# DUF3343 domain-containing protein (Megasphaera): minibinder design notes

The target is a DUF3343 domain-containing protein from Megasphaera.

Target sequence: MERYGLILFPETREAMTAEKEGRAHGFTVRIVPTPGKLVASCGFSLRYELSGEEALYHFLQDLFVRTDGWYHVMRQGLSTEYERWK

Starting binder sequence: SRIVRELIRMLIAAIRKLKAGEDARDELRRIRRLLEEEYDRVAAEGGDSPEARRERDKIEYLLEIVDFIENNPVDEYALDILEYKLEELLQ

Predicted starting complex, target first:
Amino acid sequence: MERYGLILFPETREAMTAEKEGRAHGFTVRIVPTPGKLVASCGFSLRYELSGEEALYHFLQDLFVRTDGWYHVMRQGLSTEYERWK
Amino acid sequence: SRIVRELIRMLIAAIRKLKAGEDARDELRRIRRLLEEEYDRVAAEGGDSPEARRERDKIEYLLEIVDFIENNPVDEYALDILEYKLEELLQ
Repeated sequence: MERYGLILFPETREAMTAEKEGRAHGFTVRIVPTPGKLVASCGFSLRYELSGEEALYHFLQDLFVRTDGWYHVMRQGLSTEYERWK
Repeated sequence: SRIVRELIRMLIAAIRKLKAGEDARDELRRIRRLLEEEYDRVAAEGGDSPEARRERDKIEYLLEIVDFIENNPVDEYALDILEYKLEELLQ
């Protein structure tokens, strides 16, 4: 079983800014295609590690990066489940 | 691994064909098949070593990109971003 975080954004530029700034400040993040199961405004999302989730959340708020939902992803075999965290 | 790096290059080439308005569906199907084979090989031979996990993570990411392109209408902007991310992996 694999667990990770996923941030949706209102537009792609926000996702790119979040990746660039997050990496520059020590967060392990990467842009990924938005999963088809999620209703999304743009096709790119940001994968992040759950262990740093609270710090990343406050970091992006301090930078005024707009987000469109934070999800916890649980992947087990062929099934993937999404649970909205914020 | 040298095989995963070659698959990244093949995927970049397929994306460039798509940006040029050319069909790349056969290339993408071949790339997917090769990625799935390499994933299985790394899983069988590498176990839980940090190196094997990093290789599997790269392969999973490439498969996510292939899935995205195959199952969605992707415009040139999205293809530019994917090409950039793939080139970053080659660094």

Every structure here is a computed model, and every effect on binding is a prediction drawn from those models, not a measurement.

## Round 1: I65V and Y77F

Relative to the current lead, which is still the starting design, I65V together with Y77F is predicted to bind much worse. Neither substitution is carried forward.

Ile65 is on the binder's third helix, where it only grazes the target's Pro33. Tyr77 is on the fourth helix and lies against the target's Thr12. With both changed, the model no longer settles on one placement of the binder, so there are no new contacts to compare. Both substitutions are small: Val is slightly shorter than Ile, and Phe is Tyr without its hydroxyl. The lost hydroxyl may matter beside a polar Thr, but the pair was only tried together and the blame can't be divided.

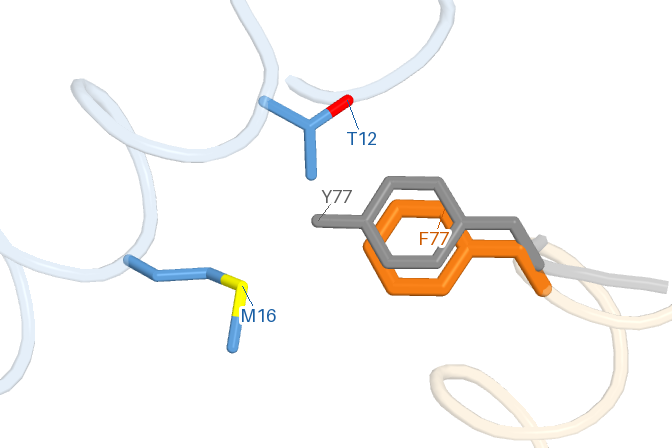
Y77F in close-up, with the old side chain in gray, the new one in orange and the target's Thr12 and Met16 in blue. Throughout, dashed lines are the polar contacts of just the one model drawn; the text goes by what most predictions agree on, which may be fewer bonds.

## Round 2: E64K

Carrying E64K, the complex with the target appears far less stable than the current lead in the model. The lead keeps Glu64.

Glu64 is on the binder's third helix and forms a salt bridge with Arg75, on a strand of the target. Lys reverses the charge at that spot, and the modelled binder loses its settled position. The likely reason is simple: a positive side chain can't form that salt bridge and should repel Arg75. This is a single substitution, so the predicted loss belongs to position 64 alone.

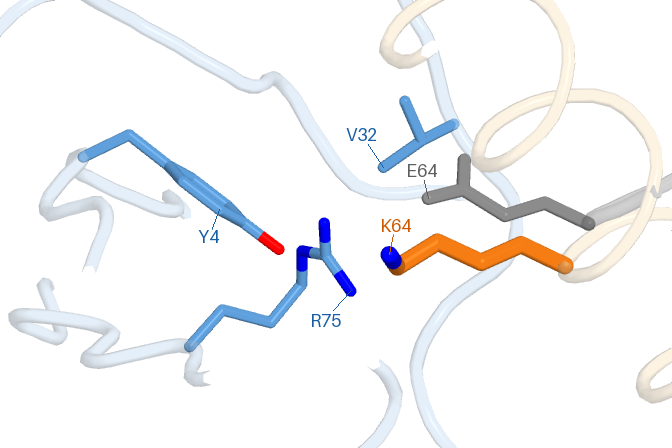
E64K in close-up, with the target's Tyr4, Val32 and Arg75.

## Round 3: E64Q

E64Q likely leaves complex formation about as it was, according to the prediction. With no clear gain, it isn't adopted, and Glu64 stays.

Gln is close to Glu in size and remains polar, but has no charge. In the model the salt bridge to the target's Arg75 is gone, and Gln64 makes only light contact with the target's Val32, Pro33 and Arg75. The binder still has a well-defined position. Set beside E64K, this suggests that losing the negative charge here is tolerable, while putting a positive one in its place is not.

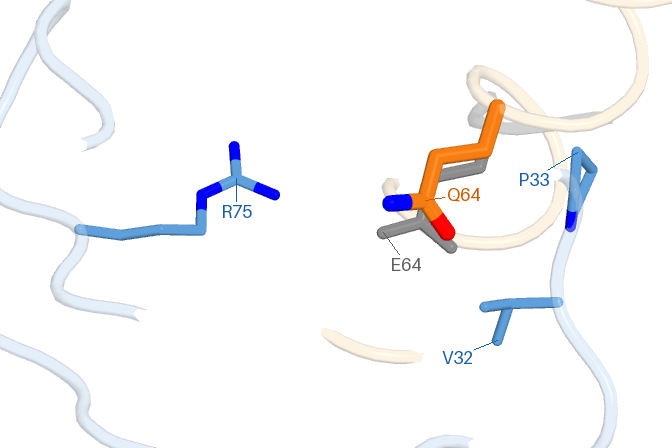
E64Q in close-up, with the target's Val32, Pro33 and Arg75.

## Round 4: E64A and A78W

What E64A and A78W do together, basically, is sharply reduce predicted binding. The current lead is unchanged.

Glu64 again starts out in its salt bridge with the target's Arg75. Ala78 is on the binder's fourth helix, where its small side chain rests against the target's Phe44. After the double substitution the model finds no dependable arrangement. One change strips a side chain back to a methyl group, and the other puts the largest natural side chain where one of the smallest was. Either could do harm, and this round can't say which does.

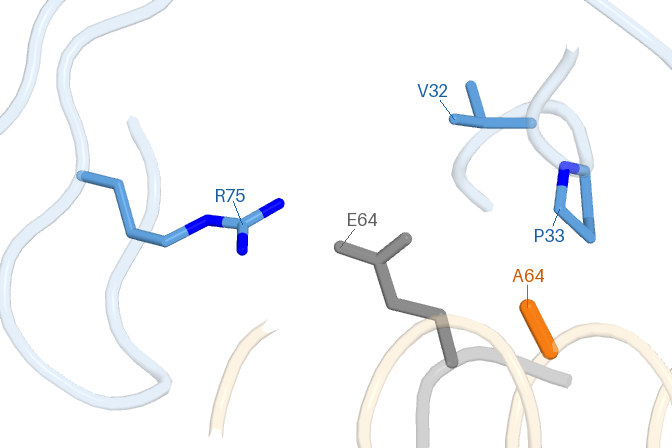
E64A in close-up, with the target's Val32, Pro33 and Arg75.

## Round 5: E64F

Relative to the current lead, E64F is predicted to bind much worse. Glu64 is retained.

This substitution swaps a charged, flexible side chain for a bulky aromatic one. The salt bridge with the target's Arg75 can't form, and the model gives no reliable placement from which to read new contacts. Because the uncharged Gln is predicted to be tolerated at this position, loss of charge is probably not the whole story. The size and greasiness of Phe are the more likely problem.

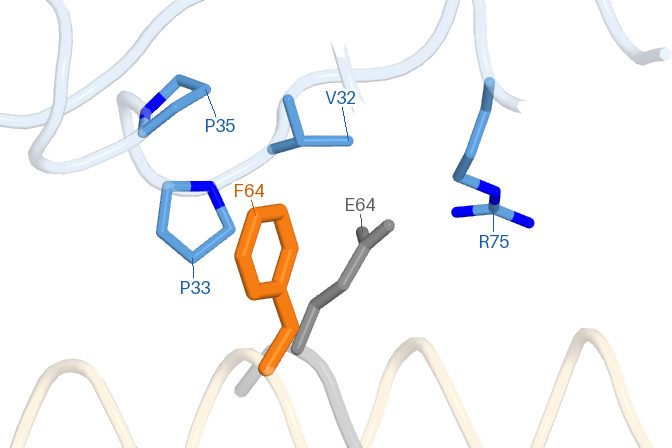
E64F in close-up, with the target's Val32, Pro33, Pro35 and Arg75.

## Round 6: E70R

Carrying E70R, the complex with the target appears more stable than the current lead in the model. E70R is carried forward, and the design that contains it becomes the current lead.

Residue 70 is on the binder's third helix, and neither Glu70 nor Arg70 holds a steady contact with the target. The substitution turns a negative side chain into a positive one, but the contacts don't explain why that should help. It is a single change, so the predicted gain does belong to it, even though its cause is open.

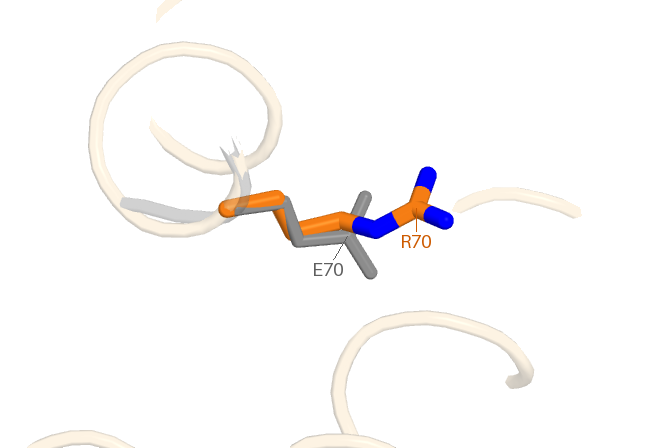
E70R in close-up, with no target residue near enough to be drawn.

## Round 7: I81A and K85G

I81A with K85G likely disfavors complex formation strongly, as predicted. The current lead, with E70R, stands.

Both residues are on the binder's fourth helix. Ile81 packs against the target's Met16 and Phe44. Lys85 forms a salt bridge with the target's Glu19, though it also sits near the like-charged Arg23. The substitutions remove most of one greasy side chain and all of a charged one, and the modelled pose falls apart. Losing hydrophobic surface against Met16 and Phe44 is a plausible cause, as is losing the Lys85 side chain. The round doesn't separate them.

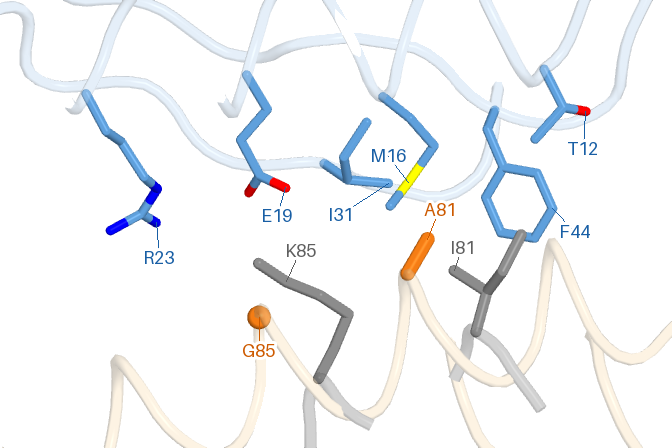
I81A and K85G in close-up, with the target's Thr12, Met16, Glu19, Arg23, Ile31 and Phe44.

## Round 8: E60D and Y61F

What E60D and Y61F do together, basically, is reduce predicted binding by a wide margin. Neither is kept.

These neighbors are on the binder's third helix. Glu60 forms a salt bridge with the target's Arg75 but also lies near the target's Glu2, which has the same charge. Asp60 keeps the salt bridge. Tyr61 packs on the target's Arg30 and Val32, and its side chain hydrogen-bonds to the backbone of Ile31. Phe61 keeps only the packing on Val32. This time the model does show a pose, and the visible losses are at position 61. The missing hydroxyl, and with it the hydrogen bond, is a likely contributor, though E60D can't be cleared.

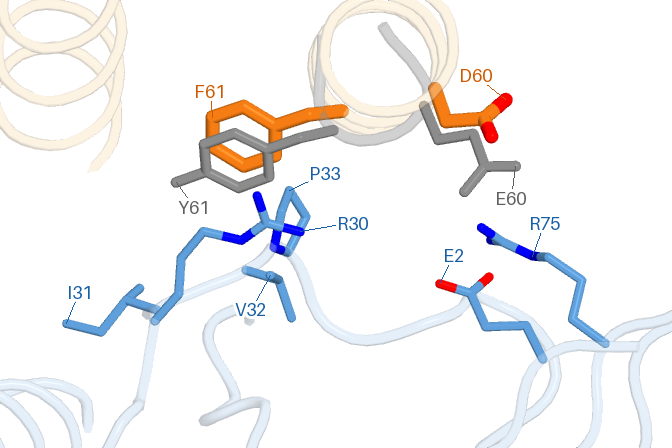
Y61F and E60D in close-up, with the target's Glu2, Arg30, Ile31, Val32, Pro33 and Arg75.

## Round 9: F68L

Relative to the current lead, F68L is predicted to bind much worse. Phe68 stays.

Phe68 is on the binder's third helix and packs against the target's Pro33 and Phe44. Leu is also hydrophobic, but it is smaller and has no aromatic ring. With it in place, the model loses a consistent binding position. Since greasiness is largely preserved, the likely reason is that this patch depends on the size and flat face of an aromatic ring. The substitution stands alone, so the predicted loss is its own.

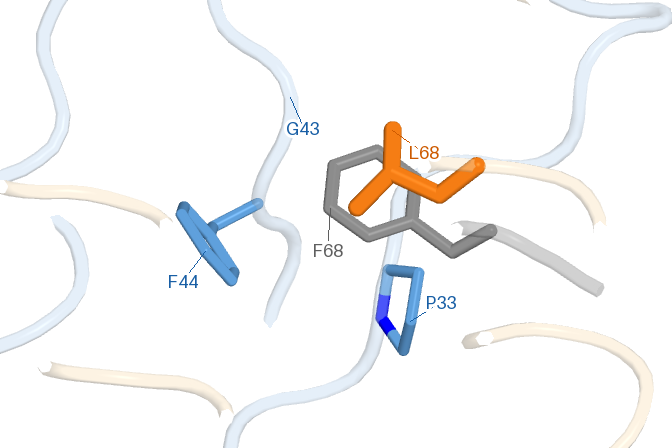
F68L in close-up, with the target's Pro33, Gly43 and Phe44.

## Round 10: I3V, Y39H and E88R

Carrying I3V, Y39H and E88R, the complex with the target appears far less stable than the current lead in the model. All three are dropped.

Ile3, on the binder's first helix, and Tyr39, on the second, have no steady contact with the target in the lead. Glu88, on the fourth helix, forms a salt bridge with the target's Arg23. Arg88 would replace that attraction with repulsion, which could account for some of the loss. But the model offers no trustworthy pose for the triple variant, and any of the three substitutions, or their combination, could be responsible.

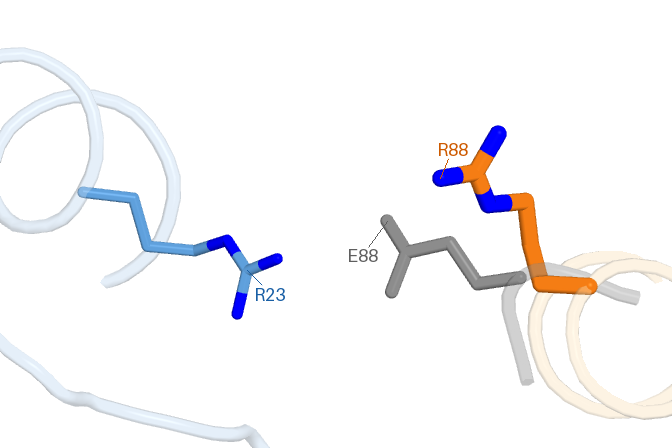
E88R in close-up, with the target's Arg23.

## Round 11: E64K, I65F and F68Y

E64K, I65F and F68Y together likely disfavor complex formation strongly, again as a prediction. The lead doesn't change.

All three positions are on the binder's third helix. Glu64 pairs with the target's Arg75, Ile65 just reaches Pro33, and Phe68 packs on Pro33 and Phe44. The triple variant has no stable modelled placement. E64K already looked very damaging by itself, and its positive charge near Arg75 is reason enough to expect trouble here. That leaves I65F and F68Y unjudged: the result can't show whether either one would be acceptable alone.

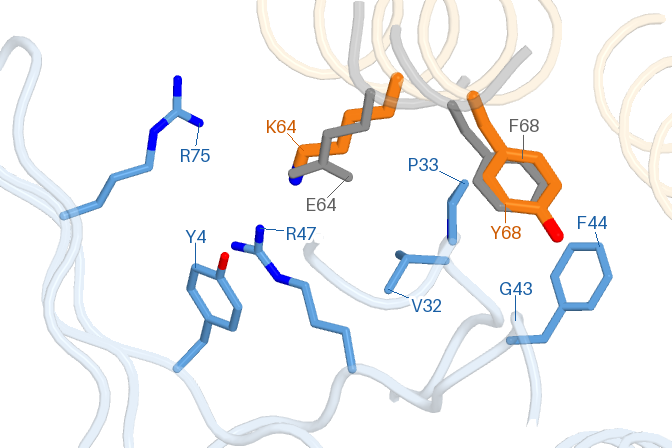
E64K and F68Y in close-up, with the target's Tyr4, Val32, Pro33, Gly43, Phe44, Arg47 and Arg75.

## Round 12: A43T, Y77H and K85L

What A43T, Y77H and K85L do together, basically, is cut predicted binding heavily. None is adopted.

Residue 43, on the binder's second helix, has no steady target contact before or after. On the fourth helix, His77 only skims the target's Thr12, where Tyr77 had packed closely. Leu85 gives up the salt bridge with the target's Glu19 and packs on Ile31 instead. Elsewhere, binder Asp57 loses its salt bridges with the target's Arg30 and Arg47, and binder Ile81 no longer packs on Met16. The lost contacts probably outweigh the one new hydrophobic contact, but they can't be assigned to a particular substitution.

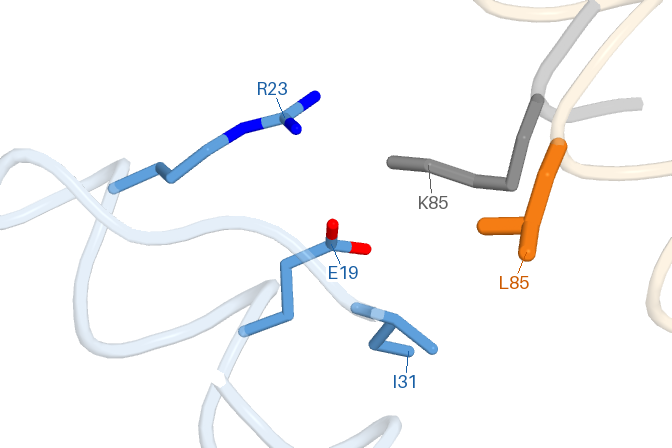
K85L in close-up, with the target's Glu19, Arg23 and Ile31.

## Round 13: E60Y and E88R

Relative to the current lead, E60Y with E88R is predicted to bind better. Both are carried forward, and the current lead now has E70R, E60Y and E88R.

Glu60 had a salt bridge with the target's Arg75 but sat close to the like-charged Glu2. Tyr60 packs on the target's Arg75, Leu78 and Thr80. Nearby, binder Tyr39 now packs on the target's Gly77 and Leu78, and its side chain hydrogen-bonds to the backbone of Gly77. There are costs: position 88 gives up its salt bridge with the target's Arg23, and Arg88 finds no steady partner. Binder Glu64 also loses its salt bridge with Arg75, and Ile81 its packing on Met16. The added aromatic surface at position 60 is a likely source of the gain, but the two substitutions weren't tested apart.

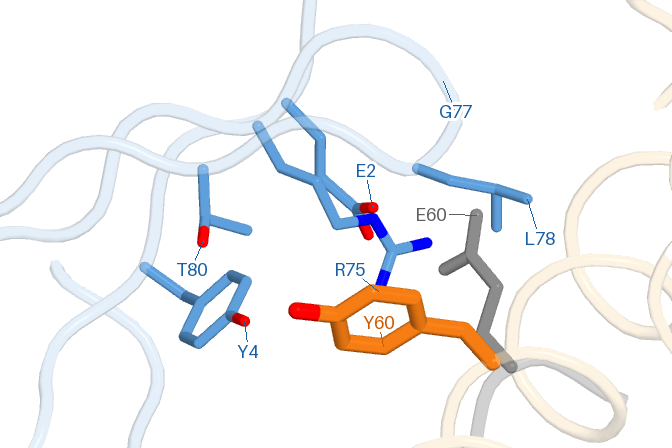
E60Y in close-up, with the target's Glu2, Tyr4, Arg75, Gly77, Leu78 and Thr80.

## Round 14: D57N

Carrying D57N, the complex with the target appears less stable than the current lead in the model. Asp57 is kept.

Asp57 is on the binder's third helix and forms salt bridges with three target residues, Arg30, Arg47 and Arg75, despite having the like-charged Glu2 nearby. Asn is nearly the same size but neutral. It hydrogen-bonds to the target's Glu2 and Arg75, and the salt bridges are gone. The likely lesson is that a negative charge suits this cluster of Arg residues better than a neutral polar group does, even with Glu2 close by.

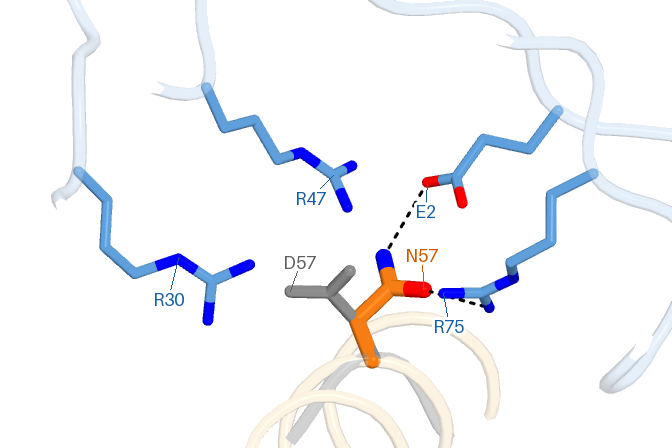
D57N in close-up, with the target's Glu2, Arg30, Arg47 and Arg75.

## Round 15: E36K and Y61Q

E36K with Y61Q likely disfavors complex formation strongly, by the same kind of prediction. The lead is unchanged.

Residue 36, on the binder's second helix, packs on the target's Leu78 as either Glu or Lys. Position 61 changes more. Tyr61 packs on the target's Arg30 and Val32 and hydrogen-bonds to the backbone of Ile31, while Gln61 keeps only the contact with Arg30. Binder Lys85 picks up a hydrogen bond to the Ile31 backbone, but Tyr39 loses its own to Gly77, Asp57 its salt bridge with Arg47, and Tyr60 its packing on Thr80. The loss of the aromatic ring at position 61 is a plausible cause, though E36K shares the round.

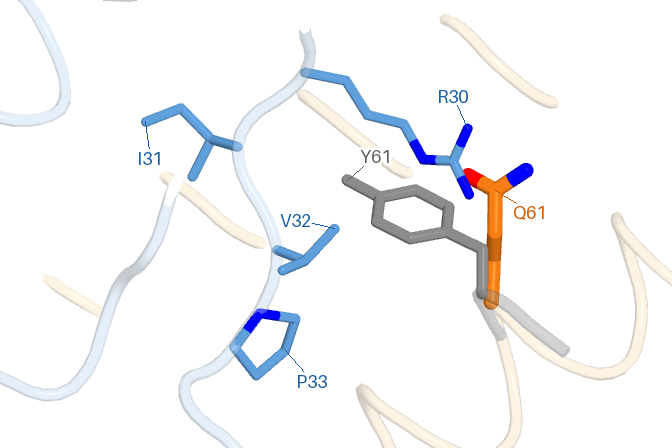
Y61Q in close-up, with the target's Arg30, Ile31, Val32 and Pro33.

## Round 16: A78L

What A78L does, basically, is reduce predicted binding by a large amount. Ala78 remains.

On the binder's fourth helix, both Ala78 and Leu78 pack on the target's Phe44, so the local contact survives. What disappears is the hydrogen bond between binder Tyr61 and the backbone of the target's Ile31. Leu is much bulkier than Ala, and the extra size may push the binder slightly out of place. That is an inference, but the substitution is alone here, so the predicted damage is its own.

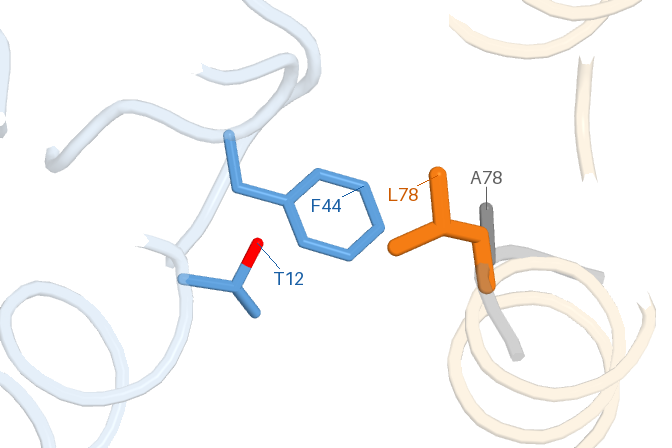
A78L in close-up, with the target's Thr12 and Phe44.

## Round 17: I3V, E37A and K85L

Relative to the current lead, I3V, E37A and K85L together are predicted to bind better. All three are carried forward into a new current lead.

Positions 3 and 37 have no steady contact with the target before or after. Lys85 had a salt bridge with the target's Glu19 but was close to the like-charged Arg23. Leu85 packs on the target's Ile31 instead, and binder Arg88 takes over the salt bridge with Glu19, though it now lies near Arg23 itself. Swapping a charge for a greasy side chain beside Ile31, with Glu19 still paired, is a likely benefit. The contacts show nothing for I3V or E37A, whose share is unknown.

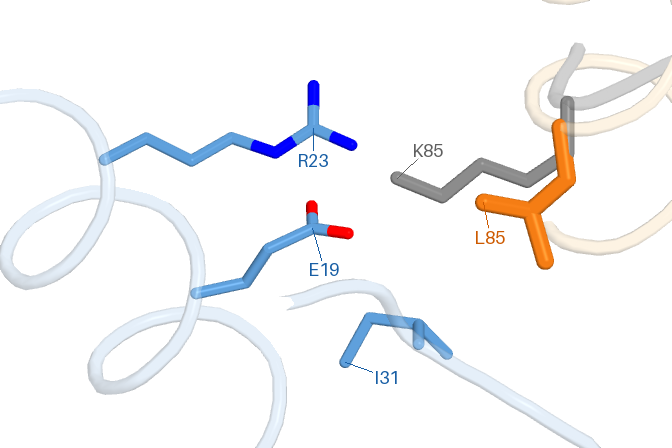
K85L in close-up, with the target's Glu19, Arg23 and Ile31.

## Round 18: A78W

Carrying A78W, the complex with the target appears less stable than the current lead in the model. It isn't adopted.

Trp78 packs on the target's Gly43 as well as Phe44, so it touches more of the target than Ala78 does. The prediction still goes down. As with A78L, the likely reason is bulk: the space beside Phe44 seems to suit a small side chain, and extra contact doesn't make up for the crowding.

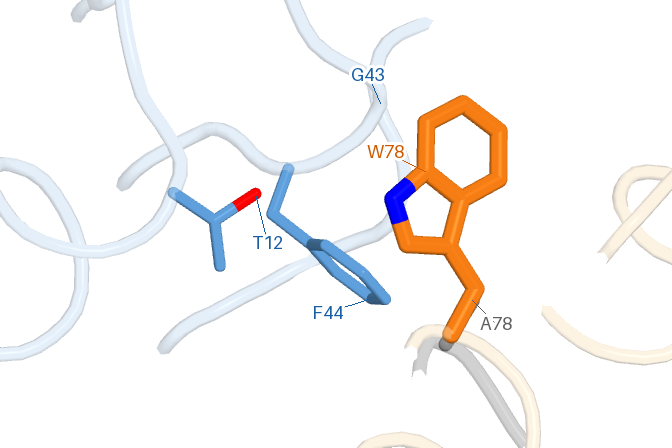
A78W in close-up, with the target's Thr12, Gly43 and Phe44.

## The overall best design

The best design is the one from the I3V, E37A and K85L round. It also carries E70R, E60Y and E88R, and it is predicted to bind far better than the starting design.

Final binder sequence: SRVVRELIRMLIAAIRKLKAGEDARDELRRIRRLLEAEYDRVAAEGGDSPEARRERDKIYYLLEIVDFIRNNPVDEYALDILEYLLERLLQ

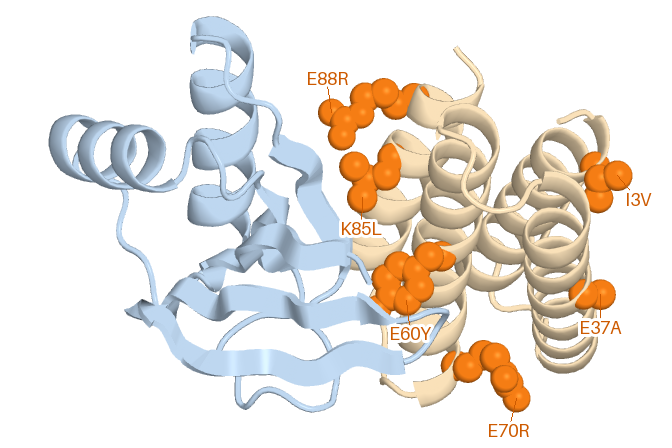
The whole final complex, with the target in pale blue, the binder in pale orange and the side chains that differ from the start as orange spheres.

## What this target wants from a binder

The predictions favor a binder whose third and fourth helices carry most of the interface, with some help from the second.

On the third helix, position 57 wants a negative side chain for the target's Arg30, Arg47 and Arg75; neutral Asn is predicted to be worse. Position 60 appears to suit an aromatic residue that can cover Arg75, Leu78 and Thr80, although Tyr60 was only tested alongside E88R. Position 61 favors Tyr, which combines ring packing with a hydrogen bond to the Ile31 backbone. Phe and Gln both accompanied large predicted losses there, each with a second substitution. Position 64 accepts Glu or Gln, but Lys and Phe are each predicted to be very harmful. Position 68 favors Phe over Leu against Pro33; Tyr there was never isolated.

On the fourth helix, position 78 should stay small beside Phe44, since Leu and Trp both look worse alone. Ile81 and Leu82 offer hydrophobic surface to the same Phe44, though Leu82 was never varied and Ile81 only in a pair. Leu85 against Ile31 looks useful when Arg88 can pair with Glu19. The same Leu was part of a poor combination when position 88 was still Glu, but other changes in both rounds keep that lesson tentative. Tyr77 beside Thr12 is best left alone until its variants are tested singly.

On the second helix, Tyr39 is worth keeping for its contacts with Gly77 and Leu78. Elsewhere, E70R is predicted to help for reasons the contacts don't reveal.

What to avoid, then, is positive charge at position 64 near Arg75, bulk at position 78, and the loss of the aromatic ring at position 68. More contact is not a reliable guide by itself: Trp78 touches more of the target than Ala78 and is still predicted to bind less well.